Mutations in a nanobody against an Actinomycetes N-acetyltransferase

Target N-acetyltransferase: MTSDAPFTLRRPLPADAAEIAAVHTRSWRETYTGLVPERFFDDAALRGRQKLWAQLLADPEGRDRIQVAEVAGAIVGFAEEGHPVEPDPTRERELRVLYLLREYHGTGAGQALLDAALPPGPAQVWVAEANPRAICFYERNGFRADGTVFVDPDVGDLRSIRMVR

Starting nanobody binder, numbered sequentially: EVQLVESGGGLVQPGGSLTLSCAASGFTSSIKYMAWYRQAPGKKRELVAGIDKGGSTRYADSVKGRFTISRDNAKNSVYLQMNSLRAEDTAVYYCAAFTFLSLNHPYGYEYWGQGTLVTVSS

Predicted starting complex, target first:
């Protein structure tokens, strides 16, 4: 047991966009350093994520699909539910993103974000093949790889697998 | 990044037709899927139709046979031909564009237009 659960969950507000973008960019650096080009962590990438989150949070429907985790008033993670966007999906529901700053791993916040964003039942998630911690986390939550792999030339040929439950 | 501009909304009588357009600009090479969503007052936003780069389409059951999505890859644009319009089709229609995998896009993973109002009324 790493700590008492010091985190709280809530829906985001439009004013959270910049803070979420910073967590998004930092989590990407923690997760994908050495796997994707460095430009994905630079100031331009941060500004792009700021615009993304400003747009998503301006829309009440966007806010309804997103959960944030807070520790001591600071956002430390987030998750978004949505729909698959590939051709011929076998699930109607997808965990679109889930990120948690590394220093808060093992606190239960990741599990809480998943449970809040994605109700029980059939769903899918895409995860980097080179991220065994995330794969193990999803396996504990009933997900199994279905054999589908996507290689993304726009992101340094990053390999991702689809997991379904 | 990517910007989406919708056009073609307006007032139309029941049984009428309307064509919506959405033009994408910016770093569009990463866009794998484009779609139309709609939101009527008091309802959740719903998928109407989607199309991938290869031309494969999806439709909500409520619009099958009446709406057709198409794509012009040279113009990075998608179109929604809406025929046999009904009062329940009244909504704000939003264009959306997605990278395939949200985890993997460097600047973002979904983009939305501003919405265009379609009113089906006498």
């Amino acid at each position: 047991m790493t700590s008492d659960a010091p985190f709280t969950l809530r829906r985001p507000l439009p004013a959270d966009a910049a803070e979420i973008a910073a967590v998004h960019t930092r989590s990407w650096r923690e997760t994908y350093t050495g796997l994707v080009p460095e430009r994905f962590f630079d100031d331009a990438a941060l500004r792009g994520r700021q615009k993304l989150w400003a747009q998503l949070l301006a829309d009440p429907e966007g806010r309804d699909r997103i959960q944030v985790a807070e520790v001591a008033g600071a956002i430390v993670g987030f998750a978004e539910e949505g729909h698959p966007v590939e051709p011929d999906p076998t699930r109607e529901r997808e965990l679109r993103v889930l990120y948690l700053l590394r220093e808060y791993h093992g606190t239960g916040a990741g599990q809480a974000l998943l449970d809040a964003a994605l109700p029980p039942g059939p769903a899918q998630v895409w995860v980097a093949e080179a991220n065994p911690r995330a794969i193990c986390f999803y396996e504990r939550n009933g997900f199994r790889a279905d054999g589908t792999v996507f290689v993304d030339p726009d992101v340094g040929d990053l390999r991702s697998i689809r997991m379904v439950r | 990044e990517v910007q989406l501009v919708e056009s073609g909304g307006g007032l139309v009588q029941p049984g009428g037709s309307l064509t919506l357009s959405c033009a994408a600009s910016g770093f569009t090479s990463s866009i794998k899927y484009m779609a139309w969503y709609r939101q009527a007052p008091g309802k959740k936003r719903e998928l109407v139709a989607g199309i991938d780069k290869g031309g494969s389409t999806r439709y909500a059951d409520s619009v099958k046979g009446r709406f057709t999505i198409s794509r012009d890859n040279a113009k990075n644009s998608v179109y929604l031909q809406m025929n046999s319009l009904r009062a329940e089709d009244t909504a704000v229609y939003y264009c959306a564009a997605f990278t395939f995998l949200s985890l993997n896009h460097p600047y973002g993973y979904e983009y939305w237009g501003q919405g265009t109002l379609v009113t089906v009324s006498s």

All structures and binding outcomes here are computed predictions, not measurements.

1. Assume the binder's phenylalanine 100 is mutated to tyrosine. Does binding drop? Prediction: Yes, it drops. Phe100 rests against target Glu86, Trp126 and Phe150, a largely aromatic patch that may not suit an added hydroxyl. The variant cannot be placed reliably, and the starting design remains the parent sequence, the best so far.

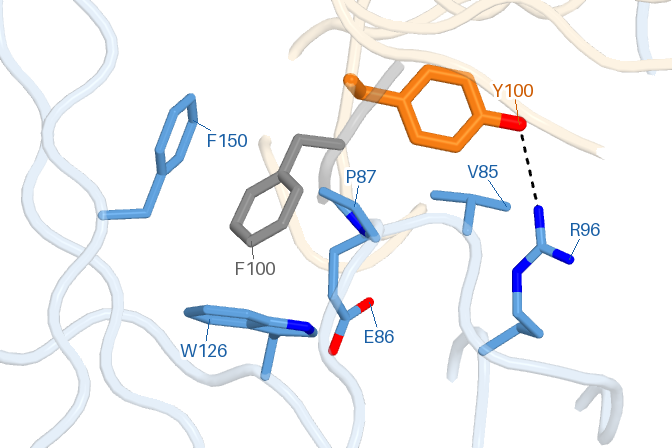
Phenylalanine 100 (gray) to tyrosine (orange), with target Glu86, Trp126 and Phe150 (blue). Dashes in these pictures mark polar contacts in a single prediction; the discussion ignores those that don't recur across predictions.

2. How do aspartate 52 to arginine and serine 102 to glycine affect affinity? Prediction: It decreases sharply. Binder Asp52 grazes target Pro87, and Ser102 hydrogen-bonds to the target's Arg96 backbone. Glycine lacks serine's hydroxyl, but without a dependable model neither mutation can be singled out.

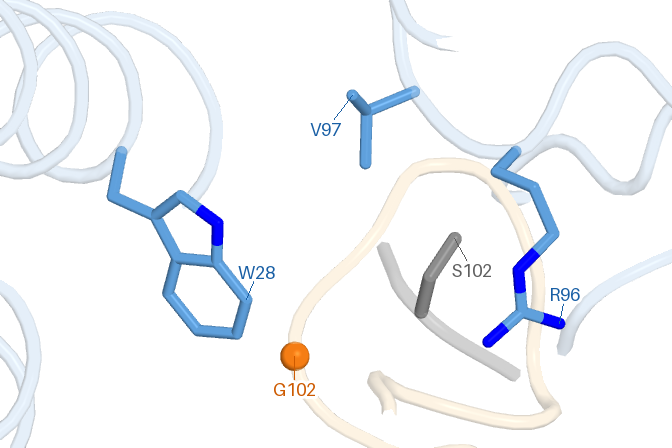
Serine 102 to glycine, overlaid on the earlier pose, with target Trp28, Arg96 and Val97.

3. What happens when the binder carries phenylalanine 100 to asparagine and proline 106 to isoleucine? Prediction: Binding deteriorates greatly. The new contacts are uncertain. Removing the ring beside target Trp126 and Phe150 may cost packing, while replacing the proline beside target Phe40 may loosen the binder's CDR3 loop.

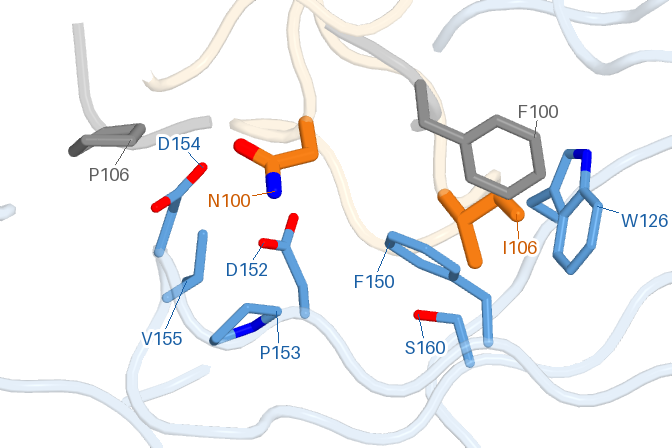
Phenylalanine 100 to asparagine and proline 106 to isoleucine, overlaid on the earlier pose, with target Trp126, Phe150 and Val155.

4. Do histidine 105 to valine and glutamate 110 to aspartate improve binding? Prediction: No, it is far worse. Binder His105 makes only glancing contacts, whereas Glu110 forms salt bridges with target Arg65 and Arg96. The shorter aspartate may not reach them, though the variant's placement is unresolved.

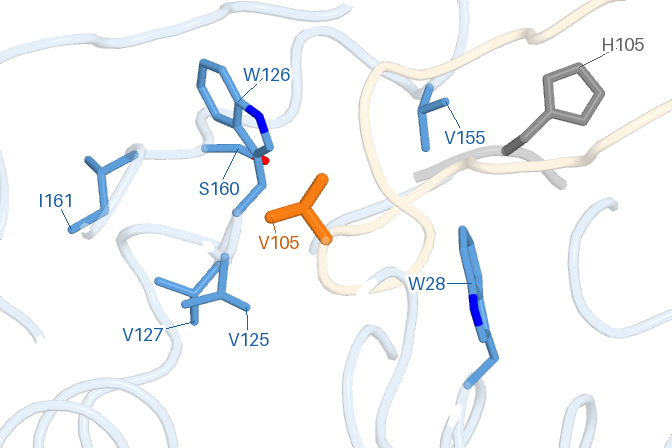
Histidine 105 to valine, overlaid on the earlier pose, with target Trp28, Trp126 and Val155.

5. Do serine 102 to glutamate and glycine 108 to arginine cost any binding? Prediction: Yes, a great deal. Binder Ser102 bonds to the target's Arg96 backbone, and Gly108 brushes target Leu52. Long, charged replacements may not fit, but no reliable model confirms this.

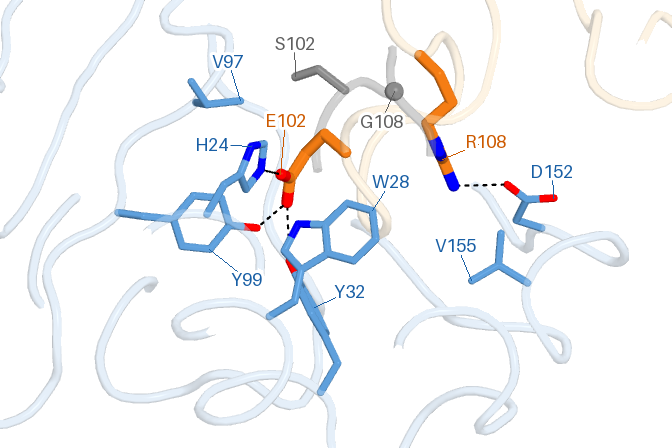
Serine 102 to glutamate and glycine 108 to arginine, with target His24, Trp28 and Val97.

6. Assume tyrosine 33 to isoleucine and leucine 101 to tyrosine are introduced. Does binding drop? Prediction: No, it rises greatly. Binder Ile33 trades target Val85 for Pro87. Tyr101 keeps leucine's contacts with target Trp126 and Phe150, adds Val85 and Glu86, and bonds through its backbone to Arg96. Elsewhere, hydrogen bonds to target His24, Tyr32 and Glu86 appear, while binder Arg45 loses its salt bridge and Ser102 its hydrogen bond. The broader ring plausibly fills the site better, though the mutations share the credit. Both enter the parent sequence.

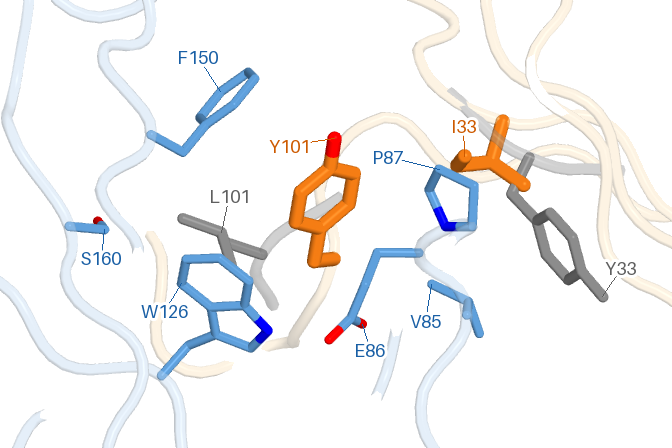
Tyrosine 33 to isoleucine and leucine 101 to tyrosine, with target Val85, Pro87 and Trp126.

7. How do isoleucine 33 to methionine and tyrosine 107 to glutamine affect affinity? Prediction: It increases. Binder Met33 touches target Val85 as well as Pro87, while Gln107 keeps target Phe40 and adds Asp154 and Val155. Flexible methionine may suit its nonpolar neighbours, but either mutation could be responsible. Both carry forward.

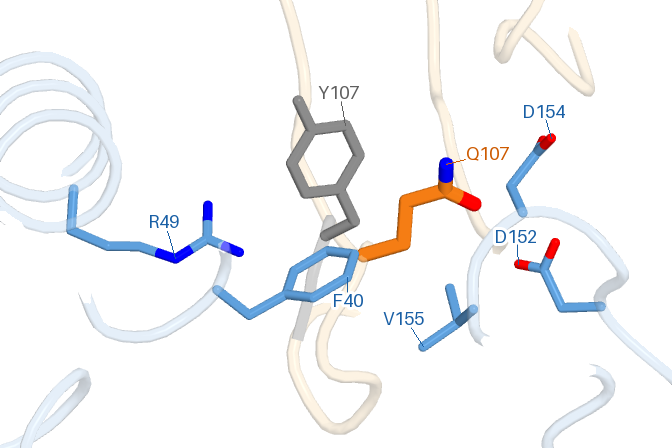
Tyrosine 107 to glutamine, with target Phe40, Asp154 and Val155.

8. What happens when the binder carries leucine 103 to valine and histidine 105 to tryptophan? Prediction: Binding deteriorates sharply. Position 103 gains target Trp126 but loses Leu52 and backbone hydrogen bonds to His24 and Arg96. Position 105 keeps target Val155 but loses Asp152 and Leu158. The binder shifts, suggesting the reshaped loop fits poorly.

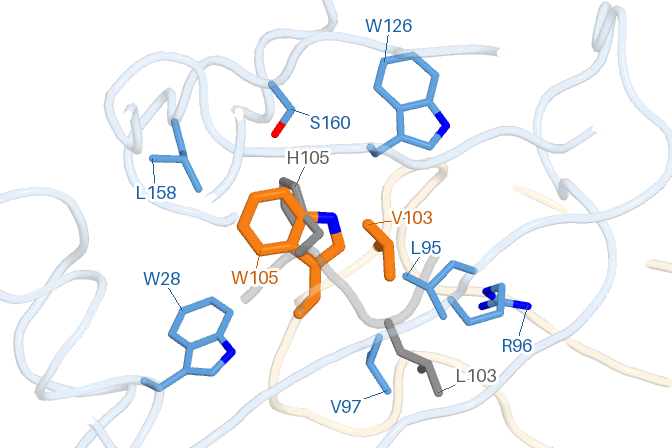
Leucine 103 to valine and histidine 105 to tryptophan, the old binder overlaid on the new pose, with target Val97, Trp126 and Leu158.

9. Do serine 30 to asparagine and glutamate 110 to alanine improve binding? Prediction: No, it is far worse. Binder Asn30 makes fuller contact with target Asp154, but Ala110 loses the salt bridge to target Arg96 and most contact with Leu52. The missing charge seems the likelier cause.

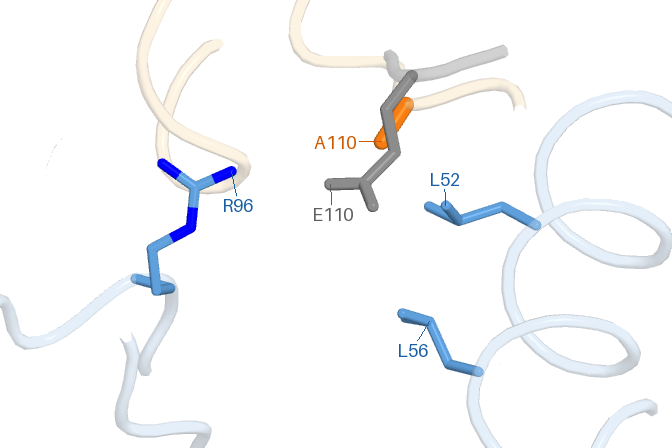
Glutamate 110 to alanine, with target Leu52, Leu56 and Arg96.

10. Do glutamine 107 to arginine and glutamate 110 to tyrosine cost any binding? Prediction: Yes, much is lost. Despite its positive charge, binder Arg107 loses contact with target Asp154. Tyr110 still meets target Leu52 but cannot form the Arg96 salt bridge. Either loss may matter.

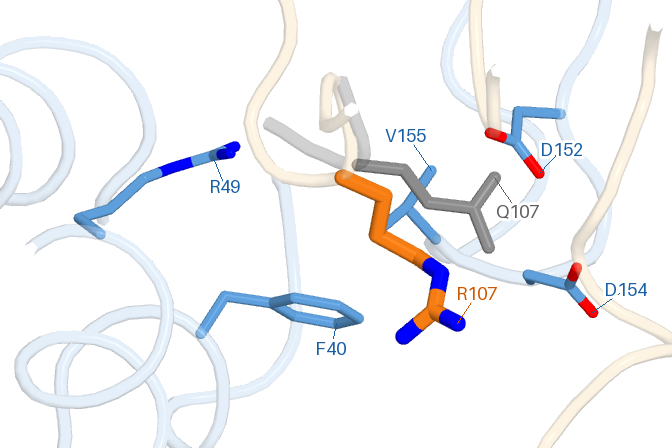
Glutamine 107 to arginine, with target Phe40, Asp154 and Val155.

11. Assume glutamine 107 to glycine is introduced. Does binding drop? Prediction: No, it rises. Glutamine lies against target Phe40, Asp154 and Val155, whereas glycine only skims Trp28 and Phe40. Some neighbouring contacts disappear, but binder His105 gains hydrogen bonds to target Asp152 and Ser160, suggesting that glycine lets the loop settle better. Gly107 joins the parent sequence.

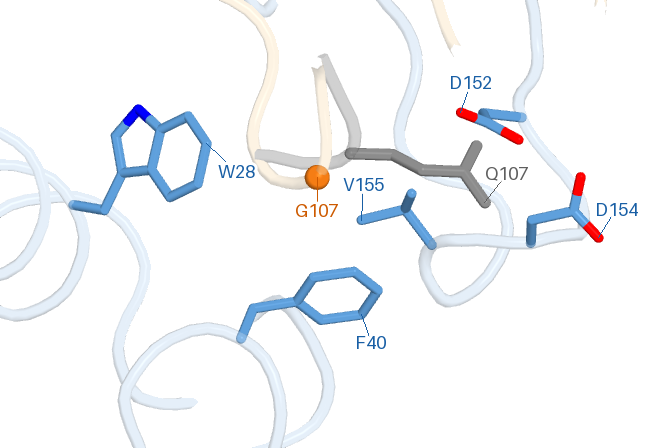
Glutamine 107 to glycine, with target Trp28, Phe40 and Asp152.

12. How does asparagine 104 to leucine affect affinity? Prediction: It decreases greatly. Binder Asn104 hydrogen-bonds through its side chain to the backbones of target Leu98 and Trp126, and through its backbone to Arg96 and Tyr99. Leucine, similar in size but nonpolar, merely grazes target Trp28, so the amide probably anchors the loop.

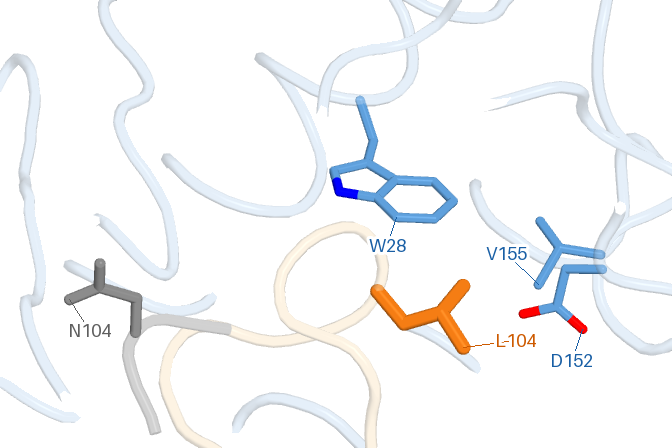
Asparagine 104 to leucine, the old binder overlaid on the new pose, with target Trp28, Asp152 and Val155.

13. What happens when the current parent sequence carries phenylalanine 100 to tyrosine? Prediction: Binding deteriorates sharply. Binder Phe100 nestles against target Trp126, Phe150 and Ser160, while Tyr100 leaves them and scarcely reaches Val85. As in round 1, the hydroxyl appears unwelcome.

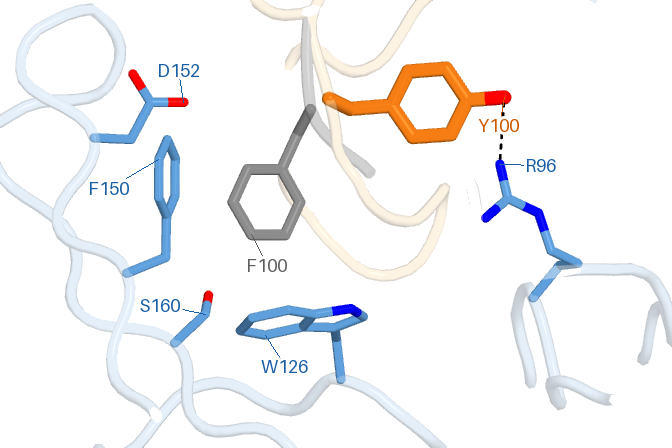
Phenylalanine 100 to tyrosine, with target Trp126, Phe150 and Ser160.

14. Does glycine 107 to isoleucine improve binding? Prediction: No, it is far worse. Binder Ile107 gains packing against target Phe40 and Val155, but binder His105 loses its hydrogen bond to target Asp152 and its contact with Leu158. Bulk here seems to disturb more valuable interactions nearby.

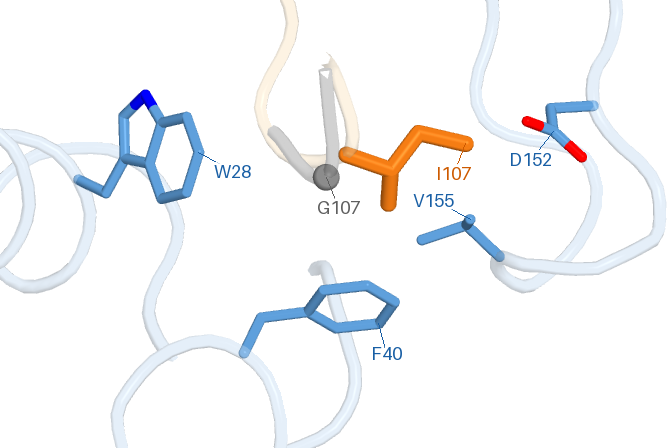
Glycine 107 to isoleucine, with target Phe40, Asp152 and Val155.

15. Do serine 102 to glycine and asparagine 104 to isoleucine cost any binding? Prediction: Yes, a great deal. Binder Gly102 loses most contact with target Trp126. Ile104 touches target Arg96 and Val97 but makes none of asparagine's hydrogen bonds, which round 12 suggests could alone explain the loss.

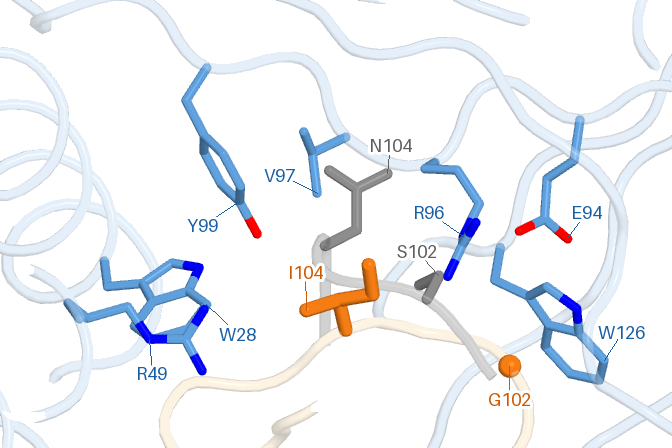
Serine 102 to glycine and asparagine 104 to isoleucine, with target Arg96, Val97 and Trp126.

16. Assume arginine 58 to valine and glutamate 110 to leucine are introduced. Does binding drop? Prediction: Yes, steeply. Binder Arg58 hydrogen-bonds to the backbones of target Pro84 and Glu86, and Glu110 pairs with target Arg96. Nonpolar side chains can do neither, which may explain why no convincing arrangement emerges.

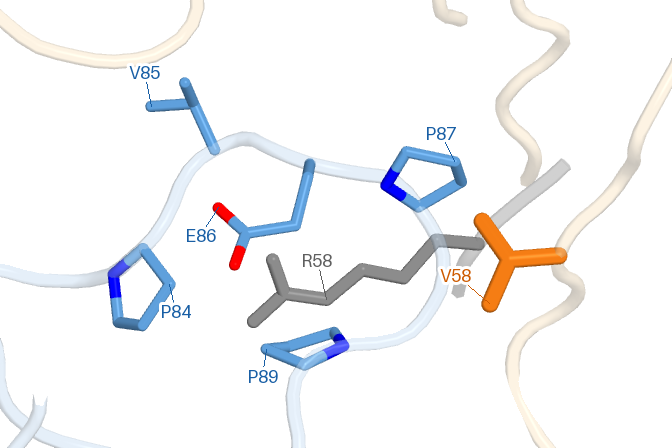
Arginine 58 to valine, with target Pro84, Glu86, Pro87 and Pro89.

The best design, from round 11, carries Met33, Tyr101 and Gly107 and is predicted to bind far better than the start: EVQLVESGGGLVQPGGSLTLSCAASGFTSSIKMMAWYRQAPGKKRELVAGIDKGGSTRYADSVKGRFTISRDNAKNSVYLQMNSLRAEDTAVYYCAAFTFYSLNHPGGYEYWGQGTLVTVSS

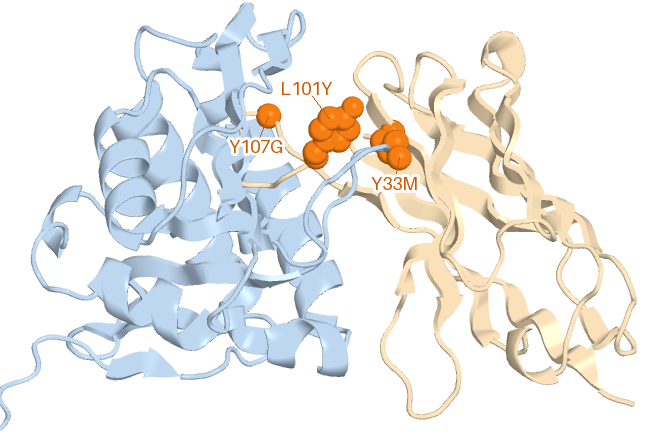
The final complex, target pale blue and binder pale orange, with side chains that differ from the start as orange spheres.

What does this target want from a binder? The predictions favor an interface led by CDR3, with aromatic Phe100 and Tyr101 against target Trp126, an Asn104 amide bonding to the target's backbone, and a small Gly107 that appears to let His105 reach target Asp152 and Ser160.

They also favor flexible, nonpolar Met33 and hydrogen-bonding Arg58 along the target loop around Pro87, small Ser102, aliphatic Leu103, and acidic Glu110 opposite target Arg96. These positions, like 101 and 105, change only in paired mutations, so their individual roles are less certain.

The predictions argue against a hydroxyl on binder Phe100, a nonpolar residue at 104, bulk at 107 and, more tentatively, shortening or neutralizing Glu110.